Designing a nanobody against a cupin domain-containing protein

An arginine, with its long, positively charged side chain, sits in a loop at one surface site of the target, a cupin domain-containing protein. The site also includes a loop bearing leucine and alanine, and a strand of small hydrophobic residues.

Target sequence: MGYRIVDPDDVEVPEGRPCEYRSLTDAGDLDNMAVNLFRADPGEQVPLAYHYHETQEEAFFVLSGTLSVETPERTYEVPEGHLFTVDPESPQRAHNPEDADERVELLAVGAPPAPDDAVAYDPEDD

Starting nanobody sequence: QVQLQESGGGLVQAGGSLRLSCAASGRTSPIQIMGWFRQAPGKEREFVTAIFWVGGNSNYADSVKGRFTISRDNAKNTAYLQMNSLKPEDTAVYYCAGSKSIETYSESSFAYWGQGTQVTVSS

Structure prediction before any mutation:
């Protein structure tokens, strides 16, 4: 049992992601959910590629800016202060468009924590 | 098990070109990304480029953009690295690597590695 405060500014930004990413999961010692902070400049994207999760549901809460989410059905625009949710097996690509005026910042929550359950999706196969 | 085998390394003059191949064999179906890392003498191994099997998205380190091109042939389970306009700074051992994860190009996410092939660029 225990309680922790995590300052995102103390969390390392690892290399290899298409935008600024911080794992609050590890910093908060979370076992049953993933909580991550993303900051994407115009033209950057949250995932490496269009994808879906086999088991994980995800939620993106937009802290600032506007998040664009491509899906096979349509592109959603998620304004600041709003939540976007993604069921398992639902392909998507969250990003900040090239022509955006500002950075988008979002908190991503996923459960269950499921490393390696993401599957790349070719939108031309839809 | 997955086995990765690089080929195509060698000695080349600055400004020249080389093409590396990485053939994957064994139980290759879990691999979603194939990539290339390199390690110059006295330096840490660094990301060069990677390509997705599905969709063909690719990413390049800034130092090689415009000069290197990654491609793949899914039928042959082979990734290719075309290296043009080679510089002495490109001298390194080049490693082919494979990852099941699509979340990051960080070296730690790549579980499958070839033995490496030497590329030497002379001035």
């Amino acid at each position: 049992m225990g309680y922790r405060i995590v300052d995102p500014d103390d969390v390392e930004v690892p290399e290899g992601r298409p935008c600024e990413y911080r794992s609050l999961t590890d910093a908060g010692d979370l076992d049953n959910m993933a909580v991550n902070l993303f900051r994407a400049d115009p033209g950057e994207q949250v995932p490496l590629a269009y994808h879906y999760h086999e088991t994980q549901e995800e939620a993106f809460f937009v802290l600032s800016g506007t998040l664009s989410v491509e899906t096979p059905e349509r592109t959603y625009e998620v304004p600041e202060g709003h939540l976007f949710t993604v069921d398992p097996e639902s392909p998507q690509r969250a990003h900040n468009p090239e022509d955006a005026d500002e950075r988008v910042e979002l908190l991503a929550v996923g459960a269950p924590p499921a490393p390696d359950d993401a599957v790349a999706y070719d939108p031309e196969d839809d | 098990q997955v086995q990765l085998q690089e080929s195509g390394g060698g000695l080349v003059q600055a400004g020249g070109s080389l093409r590396l191949s990485c053939a994957a064999s064994g139980r290759t179906s879990p691999i979603q990304i194939m990539g290339w890392f390199r390690q110059a003498p006295g330096k840490e191994r660094e990301f060069v480029t990677a390509i997705f099997w599905v969709g063909g998205n690719s990413n390049y380190a800034d130092s090689v953009k415009g000069r290197f091109t990654i491609s793949r042939d899914n039928a042959k389970n082979t990734a290719y690295l075309q290296m043009n306009s080679l510089k002495p700074e490109d001298t390194a051992v080049y490693y082919c690597a494979g990852s099941k994860s699509i979340e990051t190009y960080s070296e730690s996410s790549f579980a499958y590695w070839g033995q490496g092939t030497q590329v030497t660029v002379s001035s």

Residues are numbered sequentially along each chain, without an antibody numbering scheme. All structures are computer models, and all binding effects are predicted from them rather than measured. Each trial mutates the working design, the best nanobody so far.

Trial 1. The binder's V54 rests against target A120, Y121 and D122, while its E103 forms a salt bridge and a backbone hydrogen bond with target R17. What do V54K and E103Q do together?

Prediction: The modelled interaction gets much weaker, and no reliable pose emerges. Putting a charge at a packing position, removing the charge that pairs with R17, or both could be responsible.

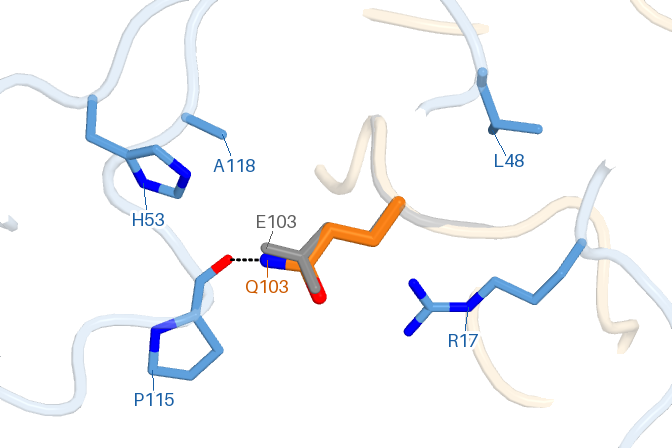
E103Q near target R17, L48, H53, P115 and A118, with the old side chain gray, the new one orange and target residues blue. The close-ups each come from a single predicted structure, whose polar contacts are dashed; the text counts only contacts that most of the models share.

Trial 2. In CDR1, the binder's Q32 hydrogen-bonds to the backbone of target A118 and A120. How does Q32L fare?

Prediction: Predicted affinity falls sharply, and the binder cannot be placed with confidence. Leucine's side chain cannot form hydrogen bonds, which suggests that glutamine's bonds anchor the binder to this strand.

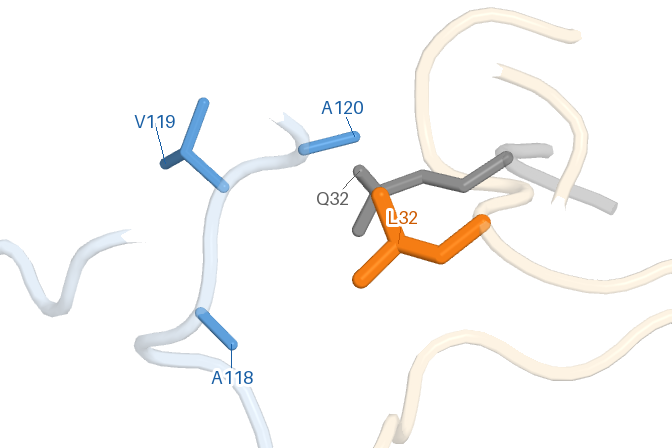
Q32L beside target A118, V119 and A120.

Trial 3. The binder's Y105, in CDR3, lies against target L48 and shares a backbone hydrogen bond with G16. Binder V54 covers target A120 to D122. What follows from V54T with Y105D?

Prediction: The predicted loss is large, with no dependable pose. Both mutations make packing side chains more polar, which probably suits these contacts poorly.

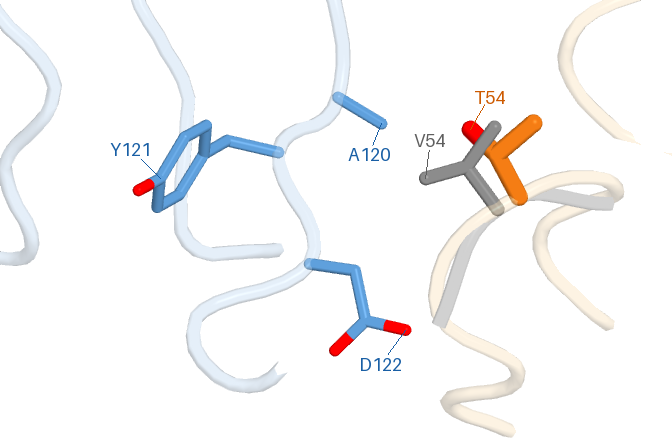
V54T, laid onto the earlier design's pose, beside target A120, Y121 and D122.

Trial 4. In CDR2, the binder's F52 contacts target L48, A49 and A120, while its N59 has no lasting partner. What happens with F52I and N59G?

Prediction: Predicted affinity rises, and both mutations enter the working design. I52 keeps L48 and A49, and G59 grazes target G16. Binder N57 gains a hydrogen bond to the L48 backbone, and binder D62 gains a backbone hydrogen bond with target E15, despite their like charges.

The binder also loses E103's salt bridge, T104's hydrogen bond to G16 and V54's contact with Y121. The smaller residues may let it settle differently, though neither can be credited alone.

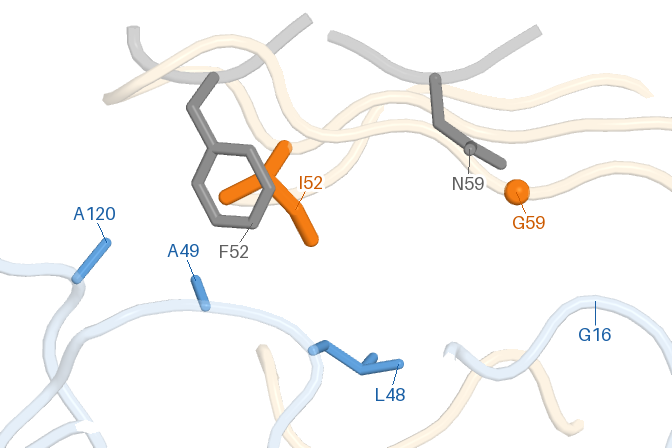
F52I and N59G with target G16, L48, A49 and A120.

Trial 5. The binder's N57 now hydrogen-bonds to the backbone of target L48. What is the effect of N57D?

Prediction: The modelled interaction gets stronger, so D57 is carried forward. It loses that bond and only brushes target Q45, L48, A49 and Y50. These contacts do not explain the gain.

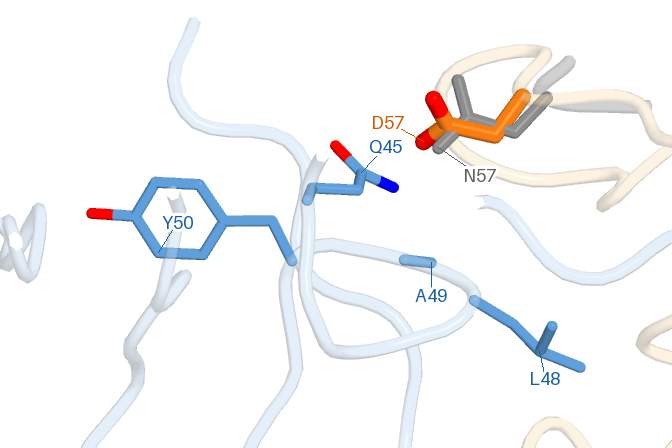
N57D near target Q45, L48, A49 and Y50.

Trial 6. Neither S29 nor S106 of the binder touches the target consistently. How do S29D and S106R affect binding?

Prediction: Predicted affinity stays about level, and neither mutation is kept. D29 finds no steady partner, while R106 forms a salt bridge with target D26 that brings no evident net benefit.

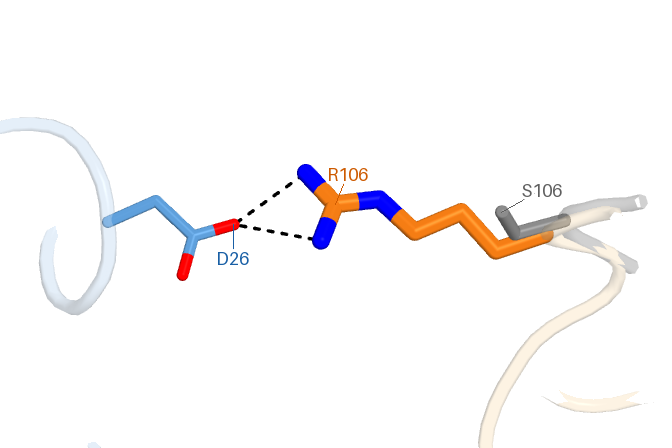
S106R with target D26.

Trial 7. The binder's D57 lightly touches the target loop around L48, and its I102 sits against target H51, A118, V119 and A120. What comes of D57G with I102L?

Prediction: The pair is expected to hurt and is dropped. G57 has no steady contact, and L102 trades H51 and V119 for target A49. Binder I52 loses A49, and binder E103 loses its packing against A118. Isoleucine's shape may fit the strand better, but removing the aspartate could also matter.

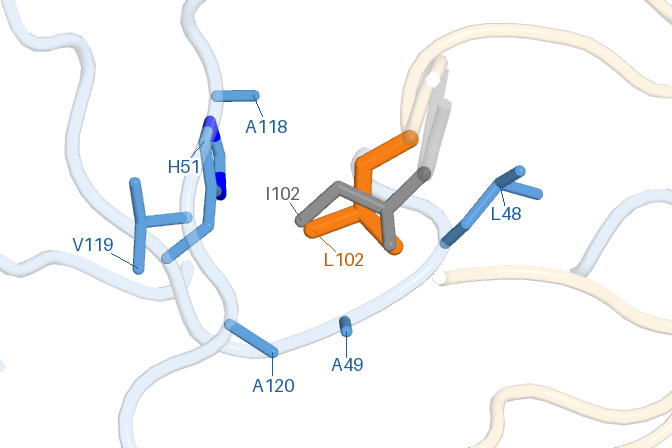
I102L among target L48, A49, H51, A118, V119 and A120.

Trial 8. The binder's G59 skims target G16, and its T104 makes slight contact with target R17 and L48. What do G59S and T104L do?

Prediction: Predicted affinity falls steeply, and no trustworthy pose is found. Both mutations add bulk, so space near these target loops may be tight at one position or both.

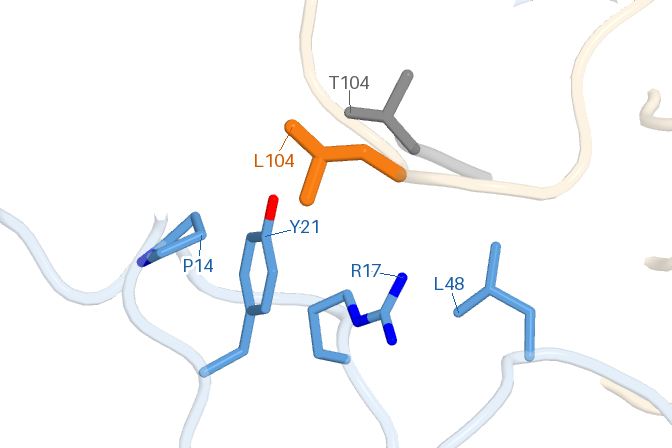
T104L near target P14, R17, Y21 and L48.

Trial 9. The binder's I52 leans on target L48 and A49, and its Y105 on target G16 and L48. What if I52S and Y105S are combined?

Prediction: The modelled interaction becomes far weaker, leaving the binder's placement uncertain. Two small polar serines probably cannot replace the hydrophobic cover around L48.

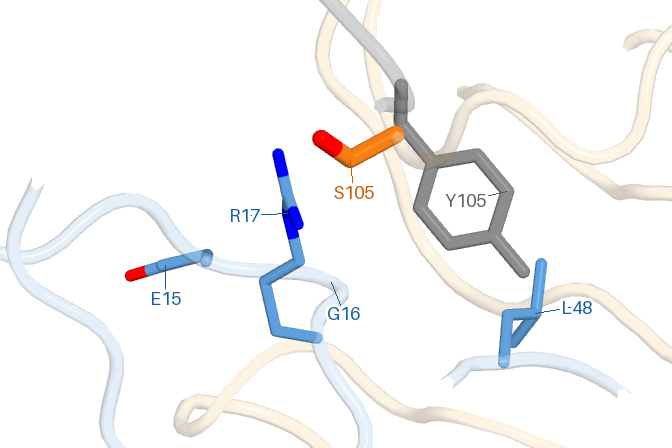
Y105S beside target E15, G16, R17 and L48.

Trial 10. The binder's S101 just reaches target D116, while its Y105 contacts target G16 and L48. How do S101Q and Y105W fare?

Prediction: The result is a predicted loss, so the working design stands. Q101 meets target P115 and hydrogen-bonds to D116. W105 keeps tyrosine's partners, adds target R17 and bonds to the G16 backbone. Binder E103 ends up near the similarly charged target E58, but the contacts give no clear explanation for the loss.

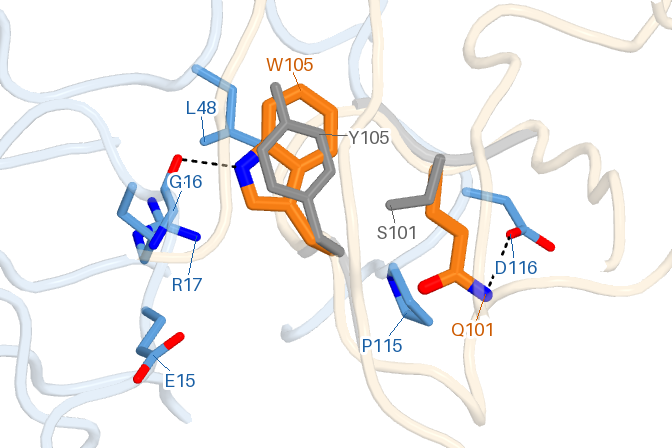
Y105W and S101Q with target E15, G16, R17, L48, P115 and D116.

Trial 11. The binder's S106 has no regular target contact. What does S106R do alone?

Prediction: The modelled interaction is essentially unchanged, and serine stays. The salt bridge to target D26 forms again. The cost of drawing both charges away from water may cancel their attraction.

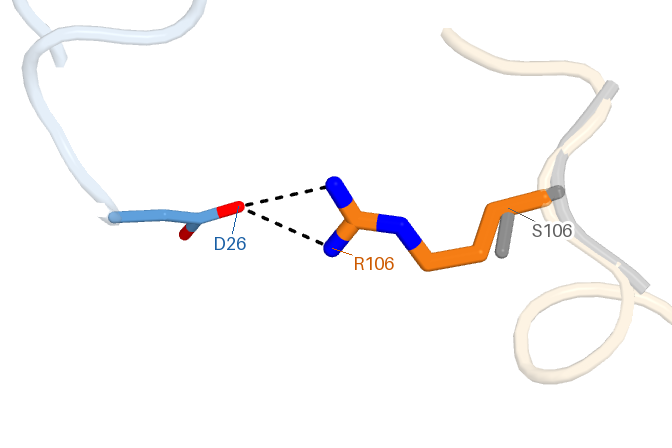
S106R beside target D26.

Trial 12. The binder's V54 touches target A120 and D122. Its E103 hydrogen-bonds to target H53, contacts A118 and has a backbone hydrogen bond with R17. What follows from V54T and E103L?

Prediction: These mutations are expected to hurt badly. T54 keeps valine's contacts. L103 keeps the R17 bond and lies against target H53, P115 and A118, but no longer hydrogen-bonds to H53. That missing bond, or threonine's hydroxyl in a packing position, may account for the loss.

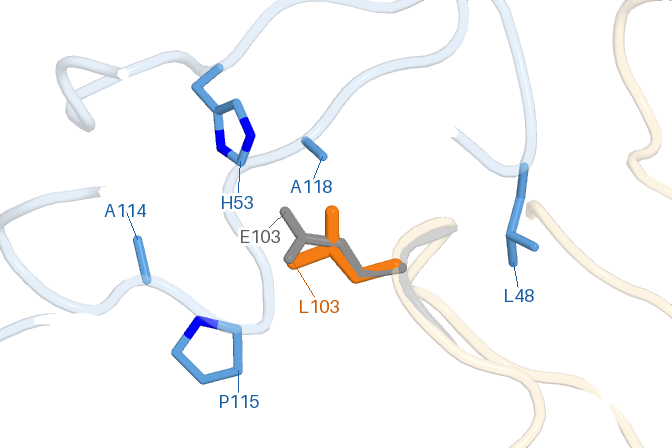
E103L among target L48, H53, A114, P115 and A118.

Trial 13. The binder's D57 makes only glancing contact with target Q45, L48, A49 and Y50. What does D57L do?

Prediction: Predicted affinity falls a long way. L57 settles against target P18 and L48, while binder I52 loses A49. Since aspartate also outperforms asparagine, this position seems to prefer a short acidic side chain, and leucine may disturb the neighboring packing.

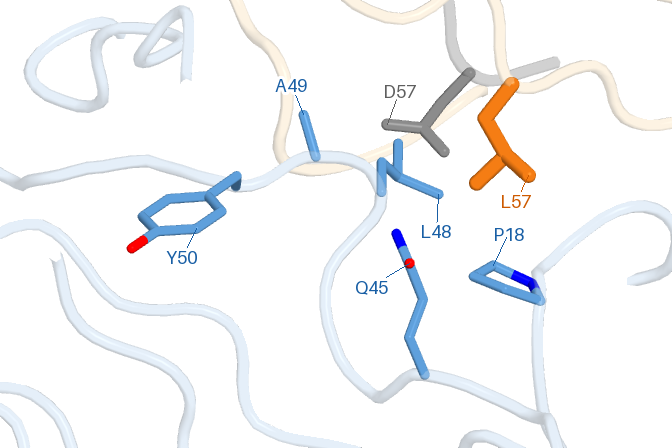
D57L near target P18, Q45, L48, A49 and Y50.

Trial 14. The binder's W53 has no persistent target contact, and its S101 grazes target D116. What happens with W53L and S101N?

Prediction: There is a predicted gain, and both mutations join the working design. L53 still lacks a steady partner, and N101 only brushes D116. Elsewhere, binder D57 gains a hydrogen bond to target Q45, binder I102 loses target H51, and binder E103 approaches the like charge of target E58. The benefit may be indirect, through a shift in the binder's loops, and cannot be assigned to either mutation.

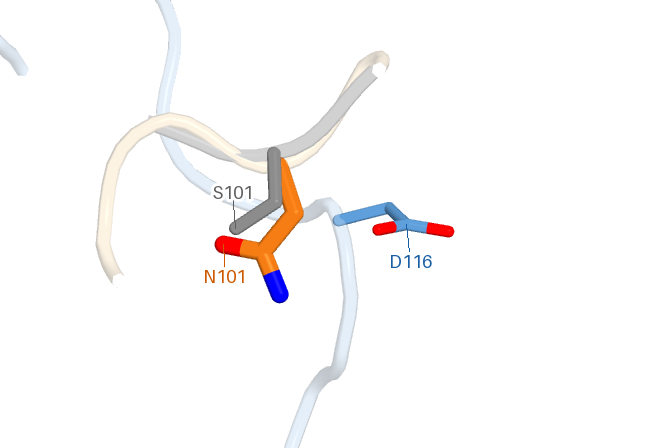
S101N beside target D116.

Trial 15. The binder's V54 now rests on target A120, Y121 and D122, and its G59 lightly touches target G16. How do V54L and G59W fare?

Prediction: The modelled interaction weakens greatly, and neither mutation is kept. L54 retains the same partners and W59 reaches target L48, while binder T104 and Y105 regain hydrogen bonds to G16. However, binder D57 and D62 lose their bonds to target Q45 and E15, respectively. The added bulk may push the binder into a less favorable fit.

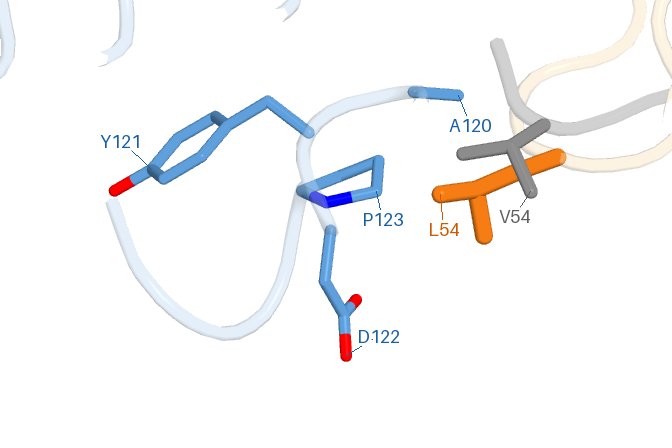
V54L beside target A120, Y121, D122 and P123.

The best design overall comes from trial 14 and carries F52I, W53L, N57D, N59G and S101N. Its predicted binding is far stronger than that of the starting nanobody, and its interface is modelled with confidence.

Final sequence: QVQLQESGGGLVQAGGSLRLSCAASGRTSPIQIMGWFRQAPGKEREFVTAIILVGGDSGYADSVKGRFTISRDNAKNTAYLQMNSLKPEDTAVYYCAGSKNIETYSESSFAYWGQGTQVTVSS

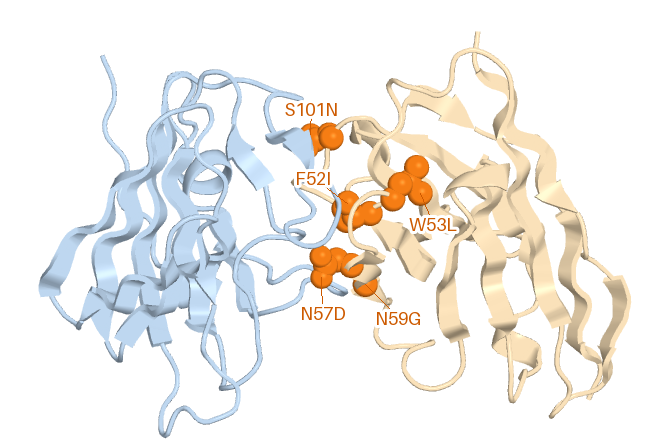
The final complex, with the target pale blue, the binder pale orange and side chains that differ from the start shown as orange spheres.

The predictions favor a binder that combines compact hydrophobic packing with well-placed polar groups. Single mutations give the clearest support to glutamine at 32, bonding to the backbone of target A118 and A120, and aspartate at 57, which ends up bonding to target Q45. Leucine at either position brings a large predicted loss.

Paired mutations support the rest less directly. They favor binder V54 and I102 against the target stretch from A118 to D122, and a hydrophobic I52 and aromatic Y105 against target A49 and L48. They also favor glutamate at binder position 103, bonding to target H53 and R17, and glycine at 59. The changes to avoid are more polar residues at the packing positions and extra bulk at 54, 59 or 104. Added contacts alone are a poor guide, since even a new salt bridge to target D26 leaves predicted affinity about where it was.